The target is a YugN-like family protein from Paenibacillus.

Target sequence: MIIENSGLIGLESDLAYLDEAMEKLGFFRGQWEYYRATYDLKLETGSEDYYLRINTRVKEGKLEKPDAILAIEAVYMGRASFPHGLDYETPIPQAQLNTATQRLHQLKEALSA

Starting binder sequence: GVSEEEIEYYLQQAKIMTKKAEEDGKLIDGYVIFFNVPDTDNPGERVKLKFVYENGKVKLVKQ

A model of the two together, with the target as the first chain:
């Protein structure tokens, strides 16, 4: 499920600030290399797990330099699937969607300050 | 830890990421890709996997 109206697309931050803001909101950096990083928030239901995933791309510098500038490129959700990866076809339960929406708003506030 | 199936999945993801880096003109020998993967034996913990591209191949680096 792509989230097109988060208000996050194109917002920029240095890596040190972005990592701190993400961690405070429960995200972790799930995969990265020199020029791209993905942040994940796990949303548990007791039976199935869902992830809020945020893709970033380096505009200036390289990961993991703390002053590298990253821009938010995409925001989307999926169901955790064995062995790994996200299932994008299963609908997101309303409770998890509500939680994700709150976290995205909080992240937007942190990155717009 | 991390199962053999999970490692194979992340190996394929690392190959995709190196292909993207190649398309951007950024791929070089020694290119490093990281993942934070859930530890199935220790809930709430994660294992950091490191892959390295070298000579046309992507390999898991043991820590």
């Amino acid at each position: 499920m792509i989230i097109e109206n988060s208000g996050l697309i194109g917002l920029e931050s240095d890596l040190a600030y972005l990592d701190e803001a993400m961690e405070k909101l429960g995200f972790f950096r799930g995969q990265w290399e020199y020029y791209r990083a993905t942040y994940d928030l796990k949303l548990e239901t007791g039976s199935e797990d869902y992830y809020l995933r945020i893709n970033t791309r380096v505009k200036e510098g390289k990961l993991e330099k703390p002053d590298a500038i990253l821009a938010i490129e995409a925001v989307y959700m999926g169901r955790a699937s064995f062995p790994h990866g996200l299932d994008y076809e299963t609908p997101i339960p309303q409770a998890q969607l509500n939680t994700a929406t709150q976290r995205l708003h909080q992240l937007k506030e942190a990155l717009s300050a | 830890g991390v199962s053999e199936e999970e490692i194979e999945y992340y190996l394929q993801q690392a190959k995709i990421m190196t292909k993207k880096a190649e398309e951007d003109g950024k791929l070089i020998d020694g290119y490093v890709i990281f993942f934070n993967v859930p530890d199935t034996d220790n809930p709430g913990e994660r294992v950091k996997l490191k892959f390295v591209y070298e000579n046309g191949k992507v390999k898991l680096v043991k820590q």

All structures are computer models, and every effect on binding is predicted from them rather than measured.

The first trial applies Lys20Glu/Tyr31Phe to the starting binder. Lys20, in the first helix, only grazes target Arg36. Tyr31, in the first strand, lies against target Glu33, Tyr34 and Tyr35 and hydrogen-bonds to Glu33. The pair makes predicted binding much stronger, and the variant becomes the incumbent, the design on which further replacements are made. Glu20 forms a salt bridge with target Arg36, while Phe31 keeps the ring contacts without the hydrogen bond. Removing a positive charge near the arginine may help, as may removing a hydroxyl that is costly to bury, but the two effects are not separated.

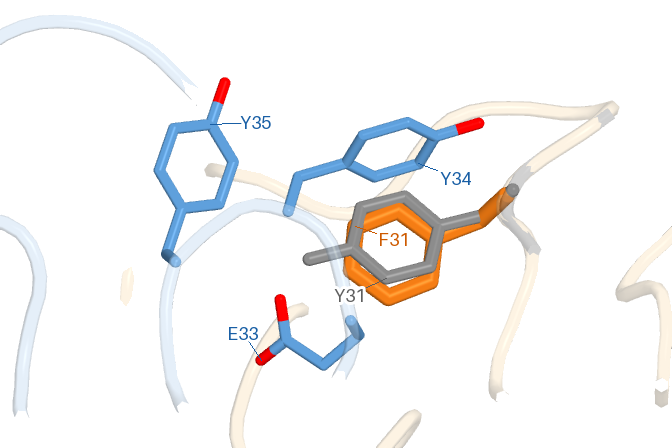
Tyr31Phe beside target Glu33, Tyr34 and Tyr35, with the old side chain in gray, the new one in orange and target residues in blue. The close-ups each come from a single predicted structure, whose polar contacts are dashed; the discussion ignores those that don't recur across predictions.

Phe31Tyr/Val32Tyr returns the hydroxyl to the ring facing target Glu33 to Tyr35 and enlarges its strand neighbor, which brushes target Trp32 to Tyr34. When the pair is introduced into the incumbent, predicted binding declines. Tyr31 regains its hydrogen bond, but Tyr32 makes only marginal contact. Binder Met17 leaves target Trp32, and binder Asp24 trades its salt bridge with target Arg36 for a hydrogen bond to target Tyr35, suggesting that the added bulk disturbs the helix's fit.

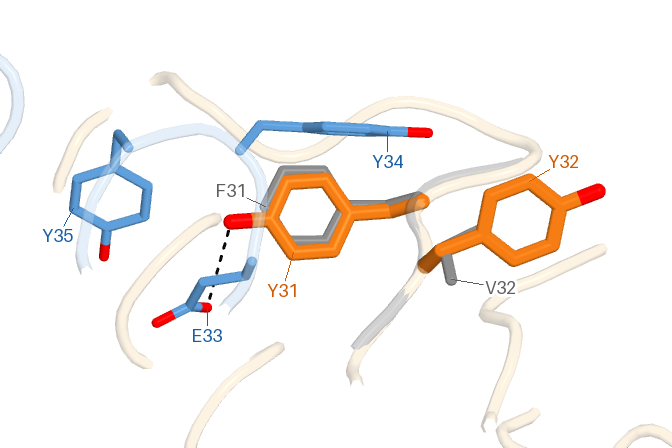
Phe31Tyr/Val32Tyr with target Glu33, Tyr34 and Tyr35.

Glu20Asp/Gly30Asp shortens the acid paired with target Arg36 and replaces a loop glycine whose backbone hydrogen-bonds to target Tyr34. Against the target, this variant is predicted to perform on par with the incumbent, and it is not retained. Asp30 preserves the backbone bond, whereas Asp20 scarcely reaches the arginine. The salt bridge at binder position 20 therefore seems dispensable, unless Asp30 compensates for its loss.

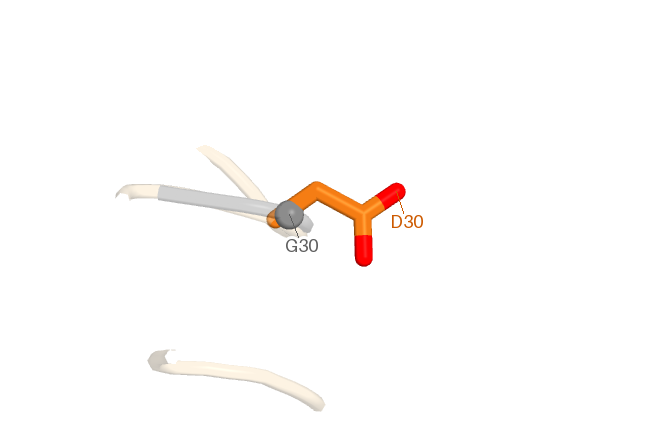
Gly30Asp in the binder, with no target residue near enough to be drawn.

In Glu6Asp/Lys26Trp, the original residues are a helix glutamate touching target Pro83 and a loop lysine resting on target Tyr35. These replacements make computed binding much weaker. Asp6 hydrogen-bonds to target His84, and Trp26 spreads over target Glu33, Tyr35 and Arg36. Meanwhile, binder Glu5, Tyr9 and Met17 lose their respective contacts with target Pro83, Gly85 and Trp32. The large indole may gain its local contacts by displacing the helix, although it is not tested alone.

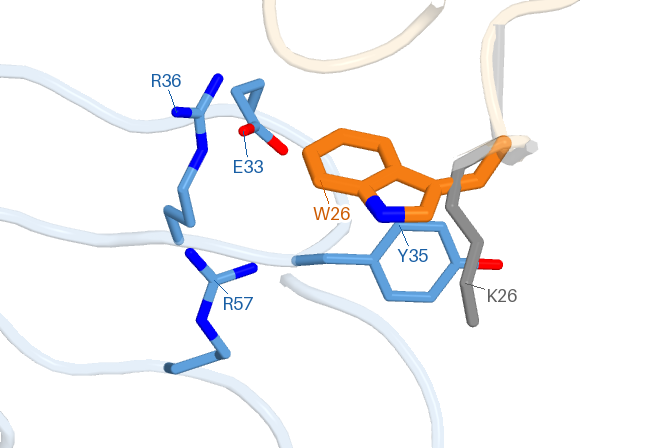
Lys26Trp with target Glu33, Tyr35, Arg36 and Arg57.

Phe31Tyr/Val32Phe alters the ring lying on target Glu33 to Tyr35 and the adjacent valine, which meets the target only lightly. With both in the incumbent, modelled binding declines. Phe32 settles against target Glu33 and Tyr34, and Tyr31 hydrogen-bonds to that glutamate. As in the second trial, however, binder Met17 loses target Trp32 and binder Asp24 loses its bridge to target Arg36. Extra aromatic contact on the strand apparently fails to repay the changes around it.

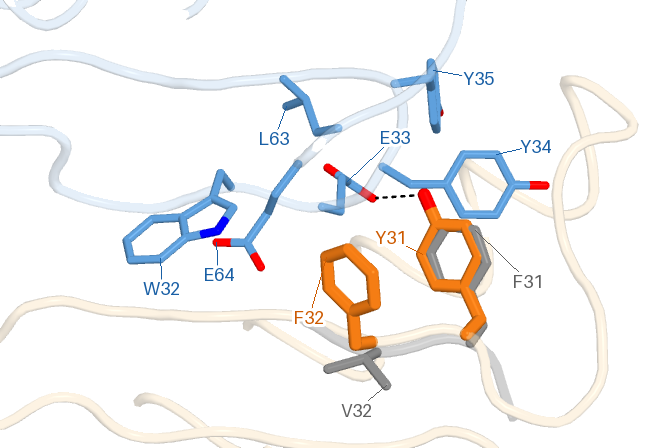
Phe31Tyr/Val32Phe with target Trp32 to Tyr35, Leu63 and Glu64.

Glu6His/Gly30Phe/Phe35His changes three separate sites. Glu6 touches target Pro83, the Gly30 backbone bonds to target Tyr34, and Phe35, in the first strand, covers target Gln31. The variant is predicted to perform far worse than the incumbent. The model cannot place it reliably on the target, so no contacts are available to explain the loss or assign it to one replacement.

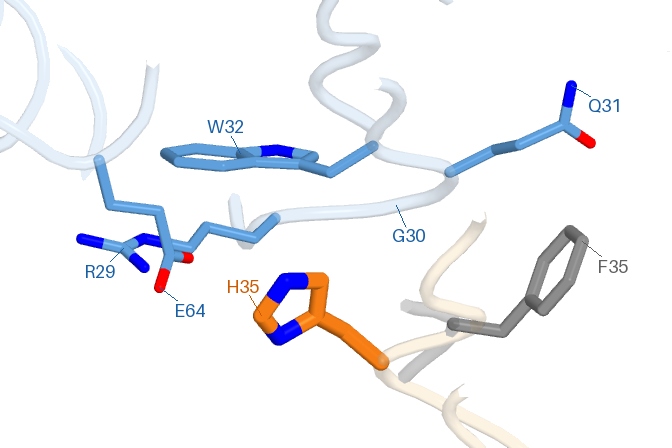
Phe35His with target Arg29, Gly30, Gln31, Trp32 and Glu64.

Asp24Glu/Phe31Tyr lengthens a helix aspartate that bridges target Arg36 and Arg57, and adds a hydroxyl to the ring on target Glu33 to Tyr35. The combination makes predicted binding weaker. Glu24 leans on target Tyr35 and keeps only the Arg57 bridge. Tyr31 bonds to target Glu33, but binder Gly30 loses its backbone bond and binder Met17 withdraws from target Trp32 and Glu33. Tyr31 is now common to three weaker variants, which suggests that its hydroxyl costs more than the hydrogen bond returns.

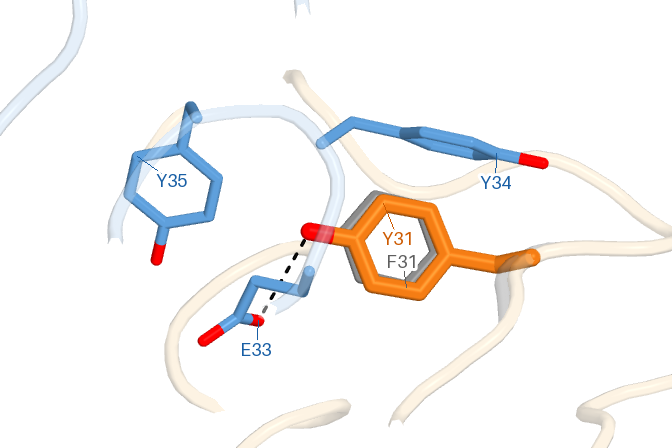
Phe31Tyr with target Glu33, Tyr34 and Tyr35.

Asp24Asn/Phe31Asp neutralizes the partner of the two target arginines and puts a small acid in place of the ring on target Glu33 to Tyr35. When these enter the incumbent, computed binding declines sharply. The binder shifts on the target, Asn24 has no stable contact, and Asp31 touches only target Tyr34. Lost salt bridges, lost aromatic surface and repulsion from target Glu33 could all contribute.

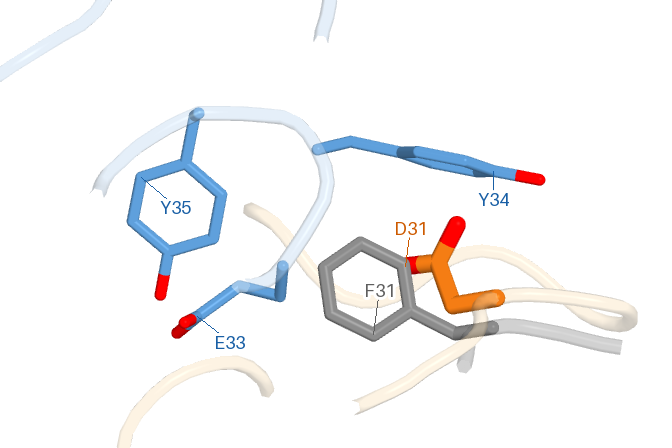
Phe31Asp with target Glu33, Tyr34 and Tyr35.

Asp24Ser/Arg46Tyr removes the same bridging acid and replaces a second-strand arginine that lies along target Phe28. Against the target, the variant is expected to perform worse than the incumbent. Tyr46 maintains the contact with that phenylalanine, but Ser24 finds no lasting partner. Because a short, neutral serine cannot form salt bridges, the missing charge is the likelier cause, in line with the preceding trial.

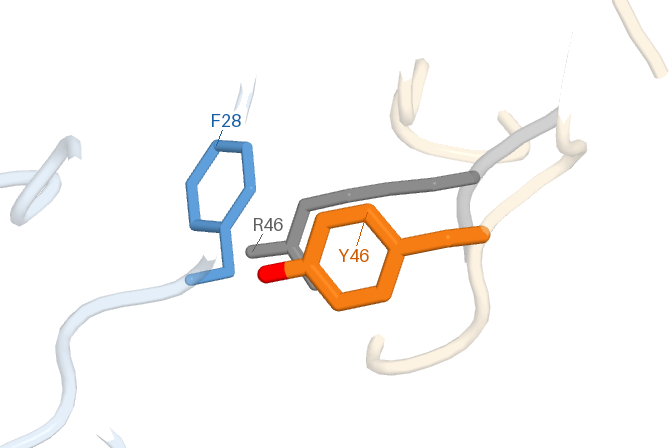
Arg46Tyr with target Phe28.

Asp24Glu/Lys48Ile extends the acid between target Arg36 and Arg57 and replaces a second-strand lysine resting on target Trp32. The pair makes essentially no difference to predicted binding, and the incumbent stays. Glu24 holds the bridge to target Arg57, and Ile48 covers the tryptophan, although binder Met17 and Asn36 lose contact with it. Glutamate thus appears tolerable at position 24, which points further toward Tyr31 as the liability in Asp24Glu/Phe31Tyr.

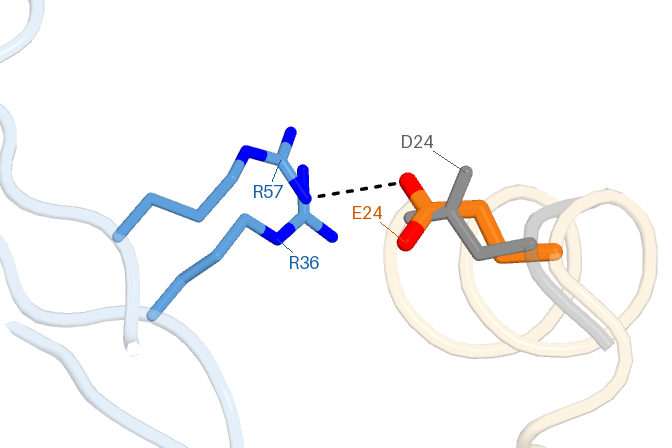
Asp24Glu with target Arg36 and Arg57.

Ile28Glu/Gly30Pro/Lys48Ile combines two loop replacements with the same change over target Trp32. Ile28 has no persistent target contact, and Gly30 bonds through its backbone to target Tyr34. When the three are introduced, predicted binding improves, and this variant becomes the incumbent. Glu28 lies against target Tyr34, hydrogen-bonds to target Tyr35 and forms a salt bridge with target Lys62. Pro30 and Ile48 preserve their predecessors' contacts, while binder Asp24 gives up its bridge to target Arg36. The glutamate's new interactions offer the most direct explanation, though proline may also help by stiffening the loop.

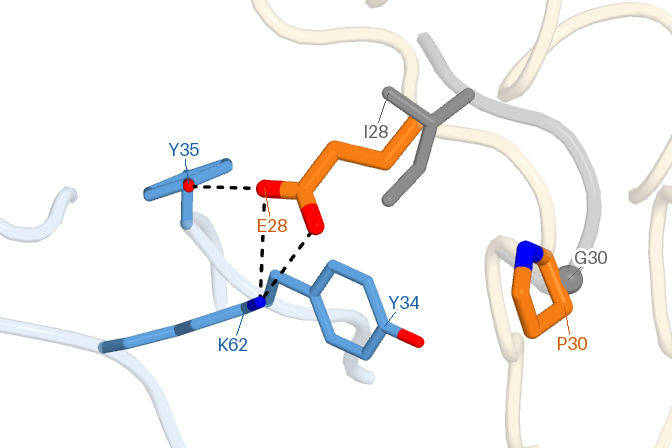
Ile28Glu/Gly30Pro with target Tyr34, Tyr35 and Lys62.

Phe31Tyr/Arg46Trp modifies the ring on target Glu33 to Tyr35 and the arginine on target Phe28. The variant is computed to perform worse than the new incumbent. Trp46 reaches both Phe28 and Tyr51 of the target, and Tyr31 makes its usual hydrogen bond, but binder Asn36 loses contact with target Phe28. The indole may crowd the asparagine, or the hydroxyl at position 31 may account for the decline.

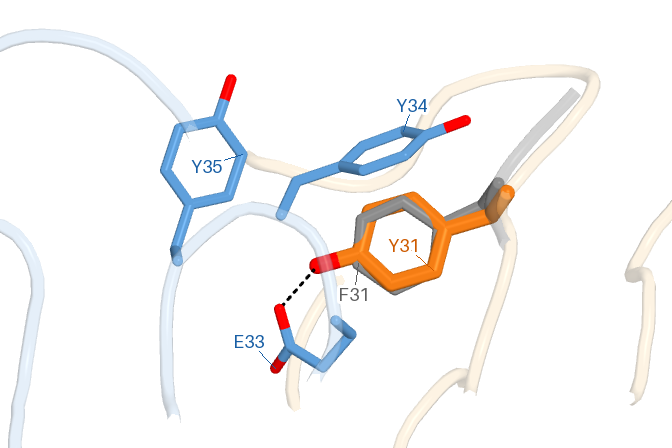
Phe31Tyr beside target Glu33, Tyr34 and Tyr35.

Glu28Ile/Phe35Tyr reverts the loop residue that engages target Tyr34, Tyr35 and Lys62, and adds a hydroxyl to the ring over target Gln31. Together they make modelled binding weaker. Binder Tyr35 still covers the glutamine, and Ile28 still touches target Tyr34, but the glutamate's hydrogen bond and salt bridge are gone. Binder Asp24 also loses its bridge to target Arg57. The result suggests that nonpolar contact alone cannot substitute for an acid at position 28.

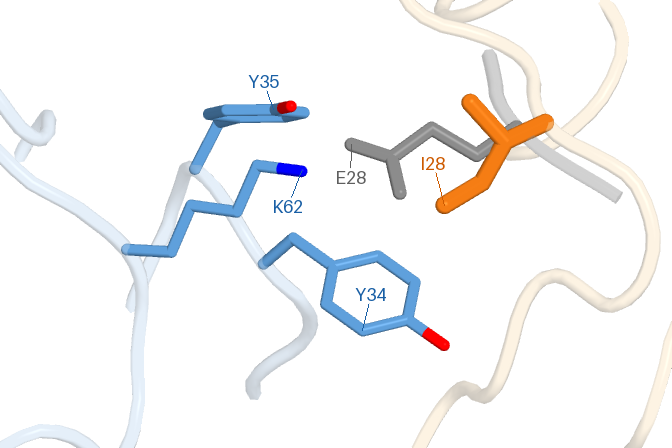
Glu28Ile with target Tyr34, Tyr35 and Lys62.

Glu28Ile/Phe31Tyr/Ile33Phe replaces the partner of target Lys62, the ring on target Glu33 to Tyr35, and a strand isoleucine that skims target Trp32 and Glu33. With these changes in the incumbent, predicted binding declines. Tyr31 and Phe33 both engage target Glu33, but Ile28 keeps only its contact with target Tyr34, and binder Pro30 loses its backbone bond. The first two replacements both occur in other weaker variants, so little can be inferred about Phe33.

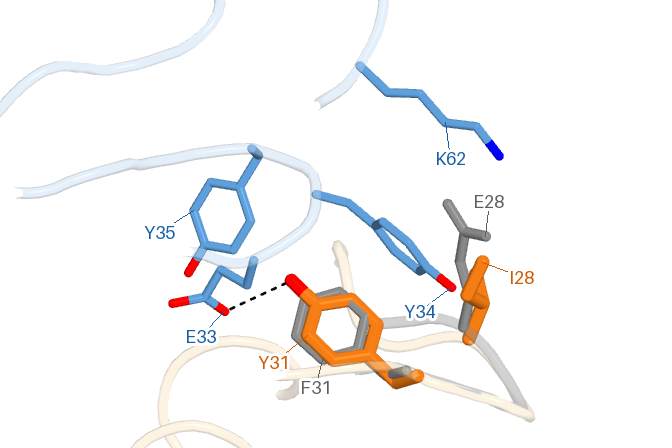
Glu28Ile/Phe31Tyr with target Glu33, Tyr34, Tyr35 and Lys62.

Glu6Asp/Leu60Tyr shortens the helix acid touching target Pro83 and replaces a third-strand leucine with no regular target contact. Against the target, the variant is predicted to perform better than the incumbent and takes its place. Asp6 sits against target His84 and hydrogen-bonds to it, while Tyr60 remains without a stable partner. The shorter acid plausibly presents its carboxylate better to the histidine, though Tyr60 could act through the binder's fold. This outcome also implicates Trp26 in the earlier loss with Glu6Asp/Lys26Trp.

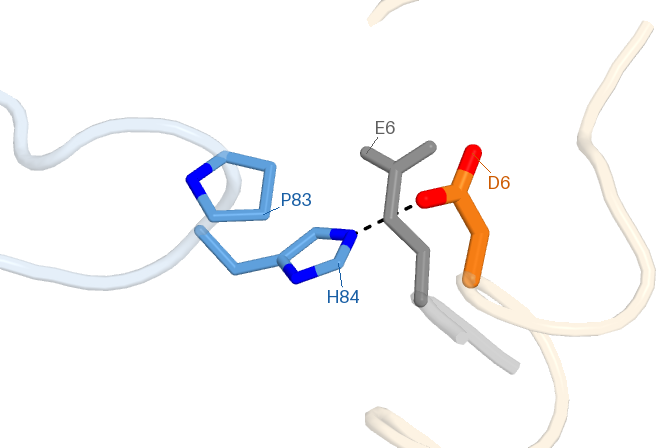
Glu6Asp with target Pro83 and His84.

Tyr9Phe/Phe35Ile removes the hydroxyl from a helix residue lying on target His84 and exchanges the ring over target Gln31 for a branched side chain. The pair leaves computed binding about the same and is not carried forward. Both new residues keep these contacts, and binder Met17 trades a backbone hydrogen bond with target Arg36 for contact with target Gln31 and Trp32. Nonpolar surface may be the main requirement at both positions.

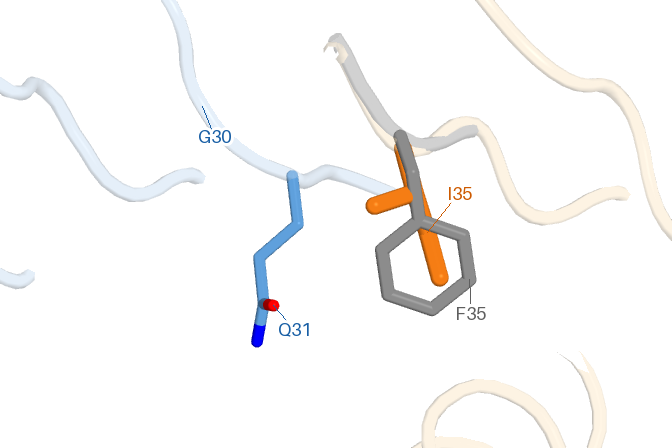
Phe35Ile with target Gly30 and Gln31.

Met17Asn/Ile48Met changes the helix residue with the backbone bond to target Arg36 and the isoleucine on target Trp32. When both are introduced into the incumbent, predicted binding declines. Met48 stays on the tryptophan, but Asn17 makes only glancing contact with target Gln31 and Arg36. Binder Asp6 also loses target His84, and binder Asn36 loses target Phe28. A short polar residue at position 17 may seat the helix less well, although an effect of Met48 cannot be excluded.

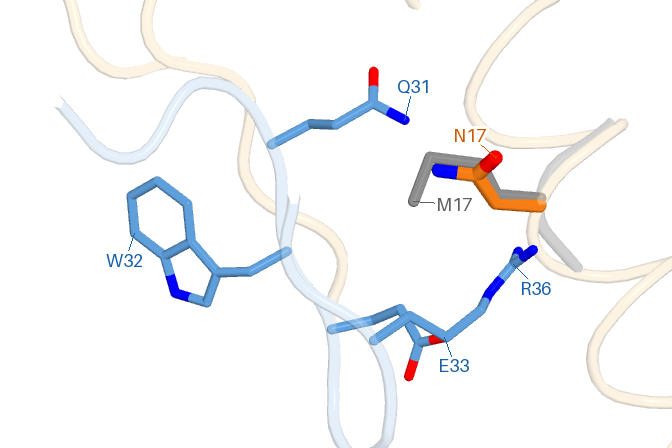
Met17Asn with target Gln31, Trp32, Glu33 and Arg36.

Asp6Gly/Glu20Asp/Pro30Ala trims the residues that bond to target His84, Arg36 and Tyr34, respectively. The variant is expected to perform on par with the incumbent, which is kept. Gly6 and Asp20 lose their predecessors' interactions, while Ala30 retains the backbone bond. Binder Glu5 now hydrogen-bonds to target His84, and binder Tyr9 to that residue's backbone, so neighbors may compensate for the missing aspartate. The salt bridge at position 20 again appears nonessential.

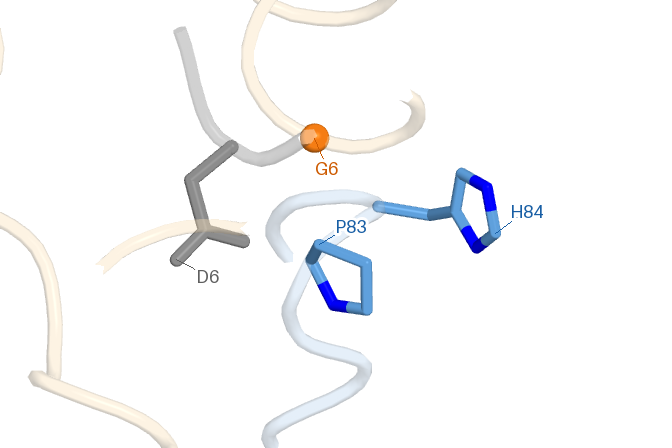
Asp6Gly with target Pro83 and His84.

The best design overall is the incumbent from the fifteenth trial. It carries Glu6Asp/Lys20Glu/Ile28Glu/Gly30Pro/Tyr31Phe/Lys48Ile/Leu60Tyr, has a confidently modelled interface, and is predicted to bind far better than the starting binder.

Final binder sequence: GVSEEDIEYYLQQAKIMTKEAEEDGKLEDPFVIFFNVPDTDNPGERVILKFVYENGKVKYVKQ

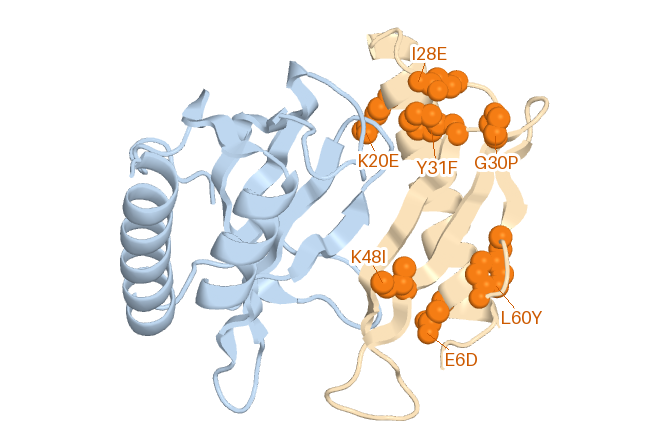
The whole final complex, with the target in pale blue, the binder in pale orange and side chains that differ from the start as orange spheres.

The predictions favor a binder whose first strand pairs with the target, through backbone hydrogen bonds from binder Phe34 and Asn36 to target Trp32 and Gly30. Beside this pairing, they favor phenylalanine at position 31 against target Glu33, Tyr34 and Tyr35. Side chains with nonpolar surface suit binder positions 9, 35 and 48, which cover target His84, Gln31 and Trp32, and methionine is the better-supported choice at 17.

Around this core, the models prefer acids: glutamate at 28 for target Lys62 and Tyr35, aspartate or glutamate at 24 for target Arg57, and either acid at 20 near target Arg36. A hydrogen bond to target His84, from Asp6 or a neighbor, also appears useful. Position 30 bonds through its backbone and accepts glycine, proline, alanine or aspartate.

The predictions disfavor variants with tyrosine or aspartate at binder position 31, a neutral residue at 24, isoleucine at 28, asparagine at 17, or aromatic bulk at 26, 30 or 32. These preferences are inferred from combined replacements, since none is tested alone. Across the series, an added hydrogen bond or larger ring often accompanies weaker predicted binding when contacts elsewhere are lost.